Mutations in a minibinder against a DUF4286 family protein

The target was a DUF4286 family protein from Chloroflexota, possibly a single domain of it.

Target sequence: MAVFYGVMVEVDPKEETAWNEWHTRQHIPKVLALPGFVRATKYRLDTANGDWRQYLTTYELVSREALDAYLQGEAVTRLRADHYHHFGHCTRQSRMILTPTVVVDKPIG

Starting minibinder: GKLDVKEMEKDVEKLYEELKKKKLTLKEVFDKIKNLLEEKYGNEKLSKVLERAEDFFNRSMLETPRQVAVLFKSFLEELR

Predicted structure:
């Protein structure tokens, strides 16, 4: 069963463009190269209040076991440290695990 | 003097192998490794790197002692 790992990043507007370029082109691909990752989707929170911009990146994983292996492994530490090195001074993060419980489609007709 | 990153990484690994046999909190593991490095190699450059490592530790929500050891190796690379 698929599970999603979410990372909320708040970023100083002055660094937003540089962070997004690095995050999208460098960081996300390194995460996706790890076992069990399927896809990443990054959302900008357009309705959030506050001075810093907010982005949610969701990573789809093939299973909770794959996510747990990532969260308890060495690669996550290196990737989080790399993010801290490049943008720790101007970002803040929070993290979440999301399990889909139901999908309700609009009736076709 | 000059800091030898390879020697520091060996010290971190050796201490980690000893600490993993004990029932310590992640904070206790972090502090013991930090104190070893400060006592053996202490200088201004290392102290600044360890301050950033501690800020990262407090923000990163690591789950295992092994990840703490990897944290130190990652931050010590800044001294190369």
């Amino acid at each position: 069963m698929a599970v999603f790992y979410g990372v909320m990043v708040e970023v100083d507007p002055k660094e937003e463009t540089a962070w997004n370029e690095w995050h999208t082109r460098q960081h996300i691909p390194k995460v996706l190269a790890l076992p069990g990752f399927v896809r990443a989707t990054k959302y900008r929170l357009d309705t959030a209040n506050g001075d810093w911009r907010q982005y949610l990146t969701t990573y789809e994983l093939v299973s909770r076991e794959a996510l747990d292996a990532y969260l308890q492994g060495e690669a996550v530490t290196r990737l989080r440290a790399d993010h801290y090195h490049h943008f720790g001074h101007c970002t803040r993060q929070s993290r979440m695990i999301l399990t889909p419980t139901v999908v309700v489609d609009k009736p076709i007709g | 003097g000059k800091l030898d990153v390879k020697e520091m990484e060996k010290d971190v690994e050796k201490l980690y192998e000893e600490l993993k046999k004990k029932k310590l909190t992640l904070k206790e593991v972090f502090d013991k490794i930090k104190n070893l490095l400060e006592e053996k190699y202490g200088n201004e450059k290392l102290s600044k790197v360890l301050e950033r490592a501690e800020d990262f530790f407090n923000r990163s929500m690591l789950e295992t002692p092994r990840q703490v050891a990897v944290l130190f190796k990652s931050f010590l690379e800044e001294l190369r």

All structures and binding effects described here were computed, not measured, and however plausible they remain predictions.

Mutant 1. With R52F in place, the binder was predicted to bind far worse than the starting design, which remained the incumbent. Arg52, in the binder's third helix, had rested against target Tyr84, whereas phenylalanine only grazed that ring. The long, flexible arginine probably reached the tyrosine in a way that a rigid aromatic side chain could not.

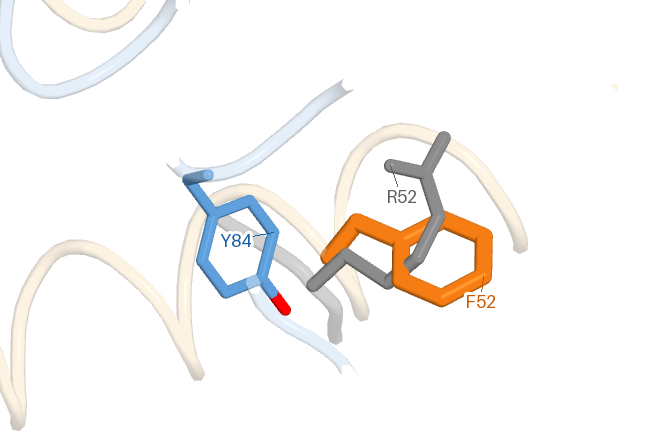
R52F beside target Tyr84, with the old side chain in gray, the new one in orange and the target in blue. Each close-up shows one of several predicted models, with close polar atoms joined by dashes; some don't hold up in repeat predictions, and the text doesn't count them.

Mutant 2. With R59Y and Q67S, the binder's modelled hold on the target loosened greatly. Binder Arg59 had lain against target Tyr84 and hydrogen-bonded to the backbone of Gly88 and Thr91. Binder Gln67 had bonded to the backbone of target Leu71 and Gly73 while touching Gln72. The mutant could not be placed reliably, so its contacts were unknown. Tyrosine lacks arginine's several donors and serine lacks glutamine's reach, so either mutation could have been responsible.

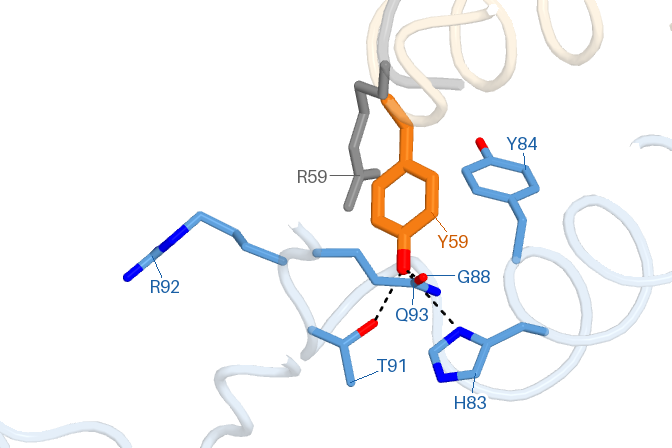
R59Y with target His83, Tyr84, Gly88, Thr91, Arg92 and Gln93.

Mutant 3. When L62Y was introduced into the incumbent, predicted binding weakened. In the loop between the binder's third and fourth helices, tyrosine met target Thr77 as leucine had. However, the backbone of binder Ser60 lost its hydrogen bond to target Arg80, and binder Thr64 lost contact with target Gln72. The larger ring may have been accommodated by displacing the loop on either side.

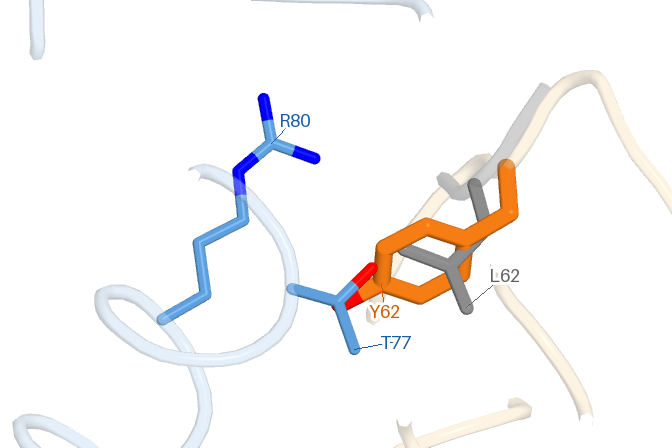
L62Y with target Thr77 and Arg80.

Mutant 4. For L71F, the computed verdict on binding was a large impairment. Binder position 71, in the fourth helix, only brushed target Thr77 with either side chain. The losses appeared elsewhere, as binder Leu62 came away from target Thr77 and binder Val70 from target Arg78. The added bulk possibly altered how the helix and loop sat against the target.

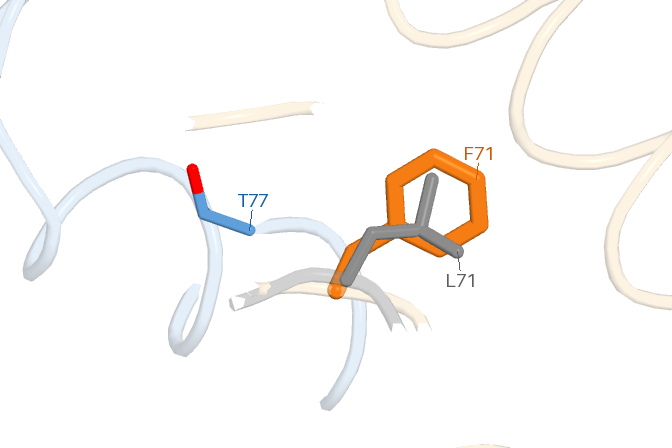
The binder's L71F mutation with target Thr77.

Mutant 5. In terms of predicted binding, T64N made the binder superior to the incumbent, and it was carried forward. Threonine in the binder's loop had simply leaned on target Gln72, while asparagine hydrogen-bonded to that residue's backbone. The amide, reaching farther than a threonine hydroxyl, apparently outweighed two drawbacks: binder Leu62 lost its contact with target Thr77, and binder Arg59 came near the like charge of target Arg92.

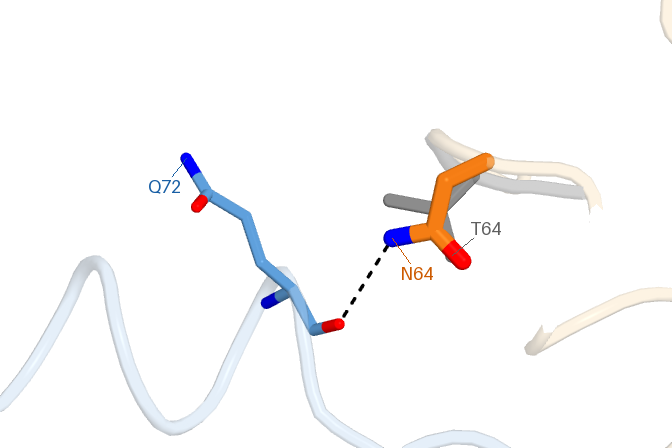
T64N with target Gln72.

Mutant 6. With R66H and V70E in place, the binder was expected to bind much less well than the incumbent. Binder His66 still touched target Glu74 but lacked arginine's salt bridge to it. Binder Glu70 kept valine's contacts with target Glu74 and Thr77, lost the one with Arg78, and brought a negative charge close to Glu74. Both mutations seemed ill suited to that acidic residue, although their shares of the loss could not be separated.

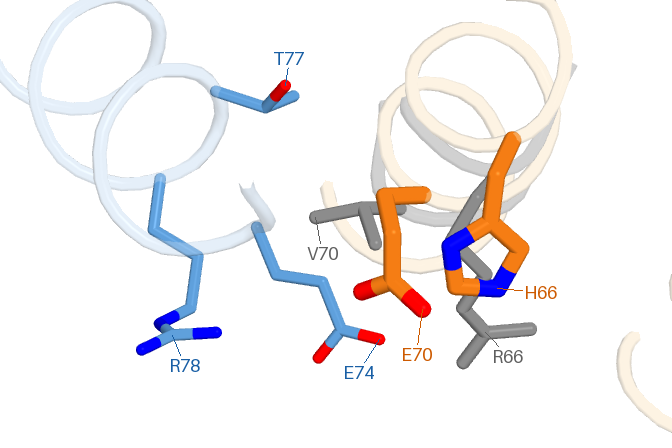
V70E and R66H with target Glu74, Thr77 and Arg78.

Mutant 7. With L36F, the predicted hold on the target was about the same, and the incumbent stayed. Position 36 lay in the binder's second helix, where neither leucine nor phenylalanine made a lasting contact with the target. Exchanging one hydrophobic residue for another away from the interface presumably left the binding face undisturbed.

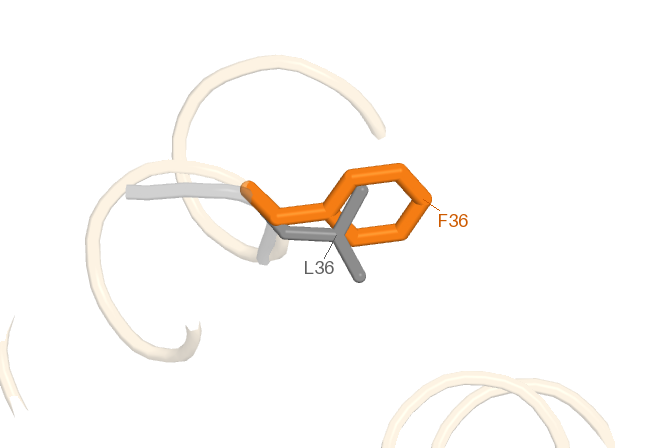
L36F, with no target residue near enough to be drawn.

Mutant 8. When N64A was introduced, modelled binding was weakened. Alanine has no side-chain group for hydrogen bonding, so the binder's loop lost this link to the backbone of target Gln72 and scarcely reached that residue. Binder Glu63 also parted from target Leu71. This supported the inference that asparagine had helped through its amide, since removing threonine was not enough by itself.

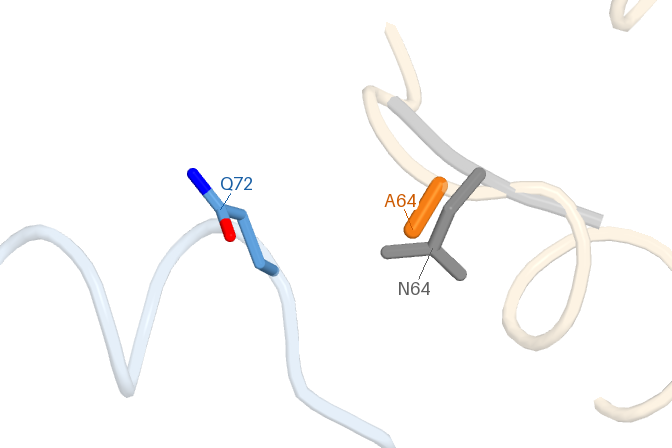
N64A with target Gln72.

Mutant 9. Once S74D was introduced, the computed verdict was improved binding, and the mutation joined T64N in the incumbent. Serine in the binder's fourth helix had only skimmed target Arg78 and Ala81. Aspartate formed a hydrogen bond with target His85, whose ring can donate to a carboxylate, and this probably accounted for the gain. Binder Leu62 also regained target Thr77, and binder Arg59 was no longer close to target Arg92, although binder Glu78 stopped packing against His85.

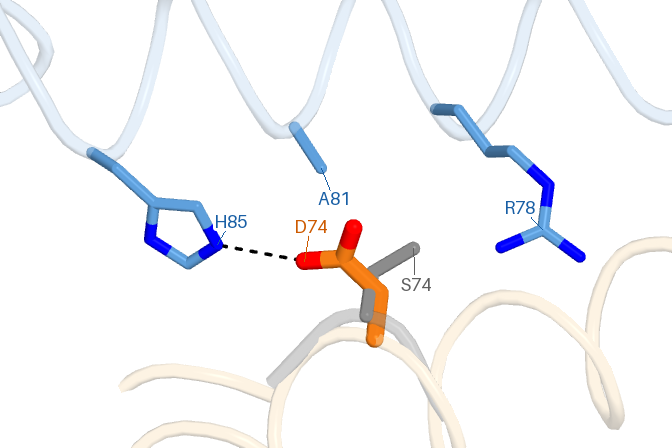
S74D with target Arg78, Ala81 and His85.

Mutant 10. As for binding the target, R52Y with F56W was predicted to make the binder far inferior to the incumbent. Binder Arg52 had by then only a marginal contact with target Tyr84, but binder Phe56 had nestled against target Arg80, Ala81 and Tyr84. No trustworthy arrangement of the mutant complex emerged. Tryptophan may have been too large for that site, yet an aromatic residue at position 52 had already fared badly alone, so the blame could not be assigned.

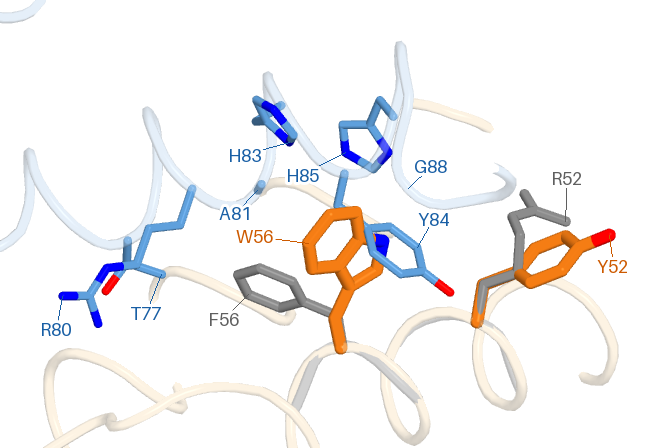
F56W and R52Y, laid onto the earlier design's pose, with target Thr77, Arg80, Ala81, His83, Tyr84, His85 and Gly88.

Mutant 11. With M61P and E78R in place, the binder was predicted to bind better, and both mutations entered the incumbent. Binder Met61 had hardly touched target Arg80, whereas the backbone of Pro61 hydrogen-bonded to it, taking over from binder Ser60. Binder Arg78 kept the hydrogen bond that glutamate had made to target His85 and added packing. Binder Leu62 and Glu63 lost their contacts with target Thr77 and Leu71, respectively. Proline may have stiffened the loop and arginine may have covered the histidine better, but neither was tested alone.

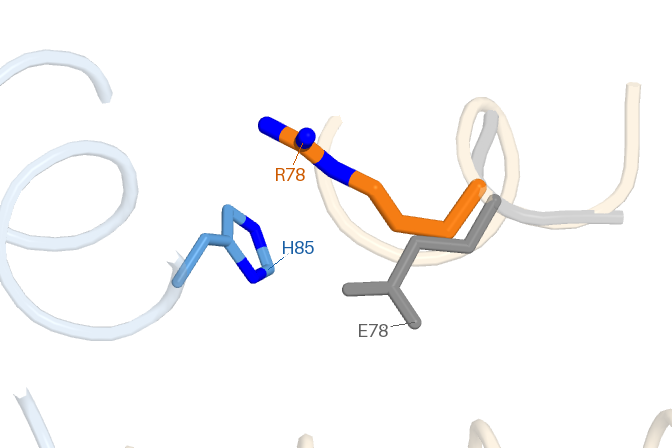
E78R with target His85.

Mutant 12. With F75N, the computed hold on the target loosened sharply. Phe75, in the binder's fourth helix, had pressed against both target Tyr84 and His85, and asparagine kept no stable contact with the target at all. A small polar amide evidently could not replace the broad nonpolar surface that phenylalanine offered these neighboring rings.

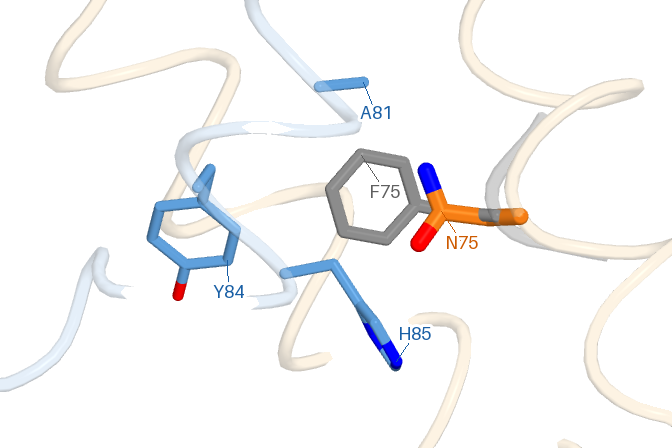
F75N with target Ala81, Tyr84 and His85.

Mutant 13. When L62Q was introduced, predicted binding was left essentially unchanged, and the mutation was not kept. Binder Leu62 made only glancing contact with target Thr77 in this incumbent, and glutamine did likewise. The position did not appear to need a hydrophobic residue, although the bulkier tyrosine had been unfavorable in the starting loop.

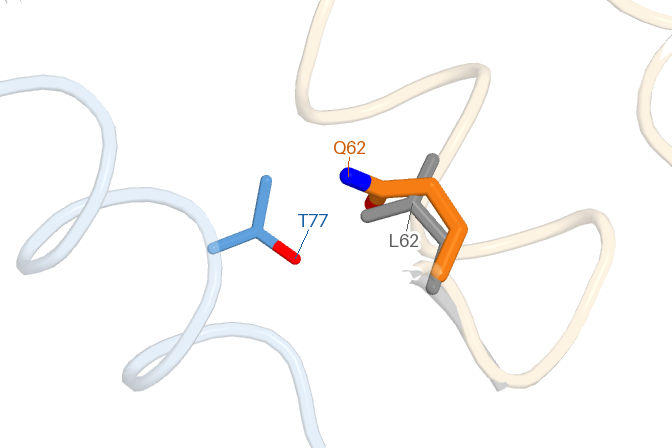
L62Q with target Thr77.

Mutant 14. For R78K, the modelled verdict on binding was no real change, so the binder retained arginine. Lysine still lay against target His85 but did not reproduce the hydrogen bond. That bond therefore seemed to contribute little, at least when a long, positively charged side chain preserved the packing.

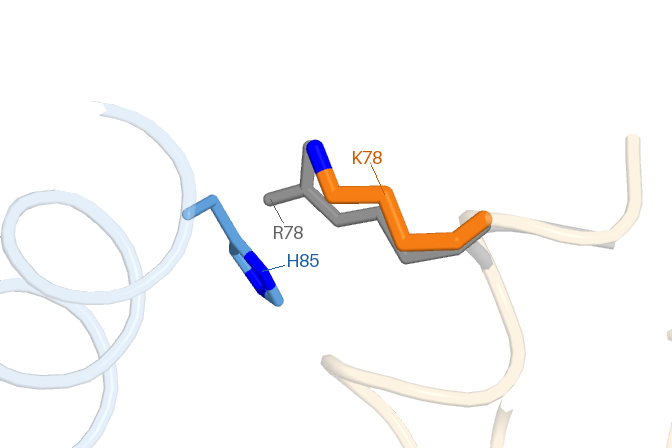
The binder's R78K mutation with target His85.

Mutant 15. In terms of expected binding, Q67G with R78E left the binder far below the incumbent. Binder Gly67 lost glutamine's hydrogen bonds to the backbone of target Leu71 and Gly73 and merely brushed Thr77, while binder Asn64 shifted its bond from the backbone of target Gln72 to that of Leu71. Binder Glu78 still bonded to target His85 but no longer packed against it. Losing Gln67 seemed the likelier cause, especially as glycine tends to destabilize helices, but that mutation was not isolated.

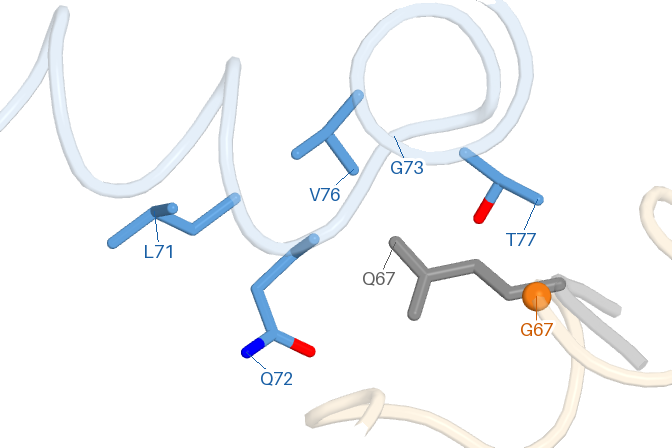
Q67G with target Leu71, Gln72, Gly73, Val76 and Thr77.

Mutant 16. With R78N in place, the binder was predicted to bind about as well as the incumbent, which was retained. The short asparagine scarcely reached target His85, giving up both the hydrogen bond and the packing, and binder Val70 lost contact with the target's own Arg78. The contacts did not explain why this cost so little. Binder Asp74 and Phe75 may have engaged His85 well enough on their own.

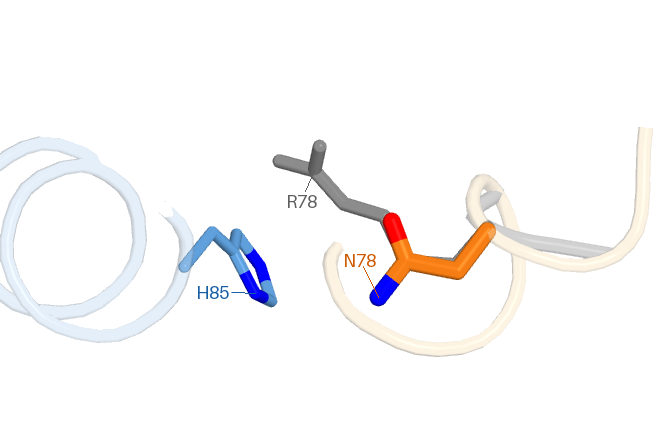
The binder's R78N mutation with target His85.

Mutant 17. With N64K and R78Q, the modelled hold on the target loosened, and neither mutation was kept. Binder Lys64 touched target Gln72 without bonding to its backbone, and binder Gln78 touched target His85 without a hydrogen bond. New hydrogen bonds from binder Ser60 to target Arg80 and from binder Glu63 to target Gln72 did not compensate, nor did packing of binder Gln67 against Gln72. Since position 78 had tolerated lysine and asparagine, N64K was the more probable cause, though it was not tried alone.

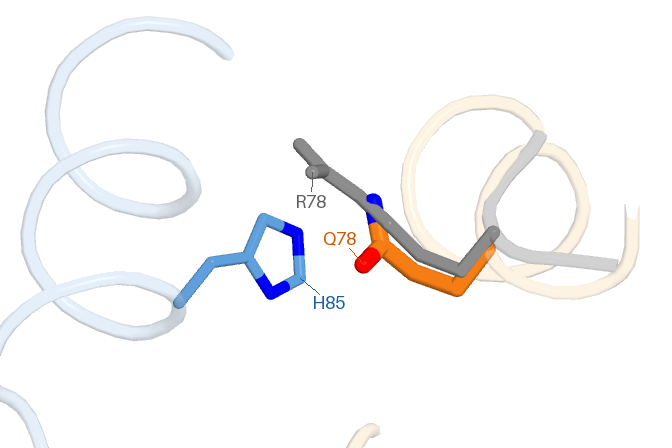
The binder's R78Q mutation with target His85.

The best design overall was mutant 11, which carried M61P, T64N, S74D and E78R. It was predicted to bind far better than the starting design, and its interface was modelled with confidence.

Final sequence: GKLDVKEMEKDVEKLYEELKKKKLTLKEVFDKIKNLLEEKYGNEKLSKVLERAEDFFNRSPLENPRQVAVLFKDFLERLR

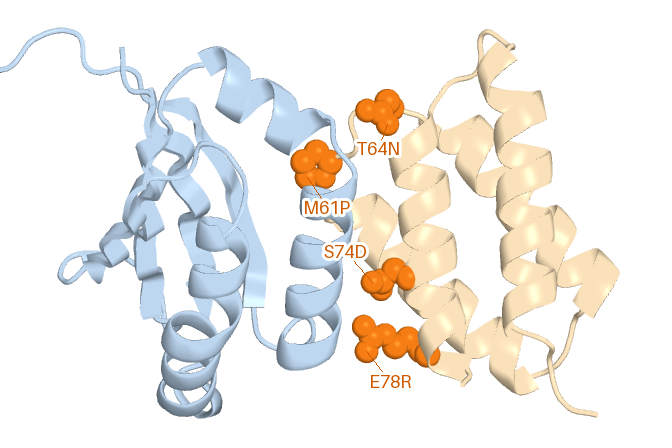
The whole final complex, with the target in pale blue, the binder in pale orange and the side chains that differ from the start as orange spheres.

Taken together, the predictions favored a binder that surrounded target Tyr84 and His85. Binder Arg52, Asp55, Phe56, Arg59 and Phe75 gathered around the tyrosine, with single mutations supporting arginine at 52 and phenylalanine at 75. The histidine was served by that same Phe75 and by a hydrogen-bonding aspartate at binder position 74. Beside target Glu74, the favored pairing was the binder's positive Arg66 and small, nonpolar Val70.

The predictions also favored polar side chains able to reach the target's backbone: binder Asn64 to Gln72, Gln67 to Leu71 and Gly73, and Arg59 to Gly88 and Thr91. The evidence was most direct for Asn64, as the other two were changed only in double mutants. The same caution applied to binder Pro61, whose backbone bonded to target Arg80. Binder positions 36, 62 and 78 were more forgiving, accepting phenylalanine, glutamine, and lysine or asparagine, respectively. The changes to avoid, by these predictions, were aromatic replacements at binder positions 52, 62 and 71, a small polar residue at 75, removal of the side chains that bonded to the target's backbone, and trading the salt bridge to target Glu74 for a nearby negative charge.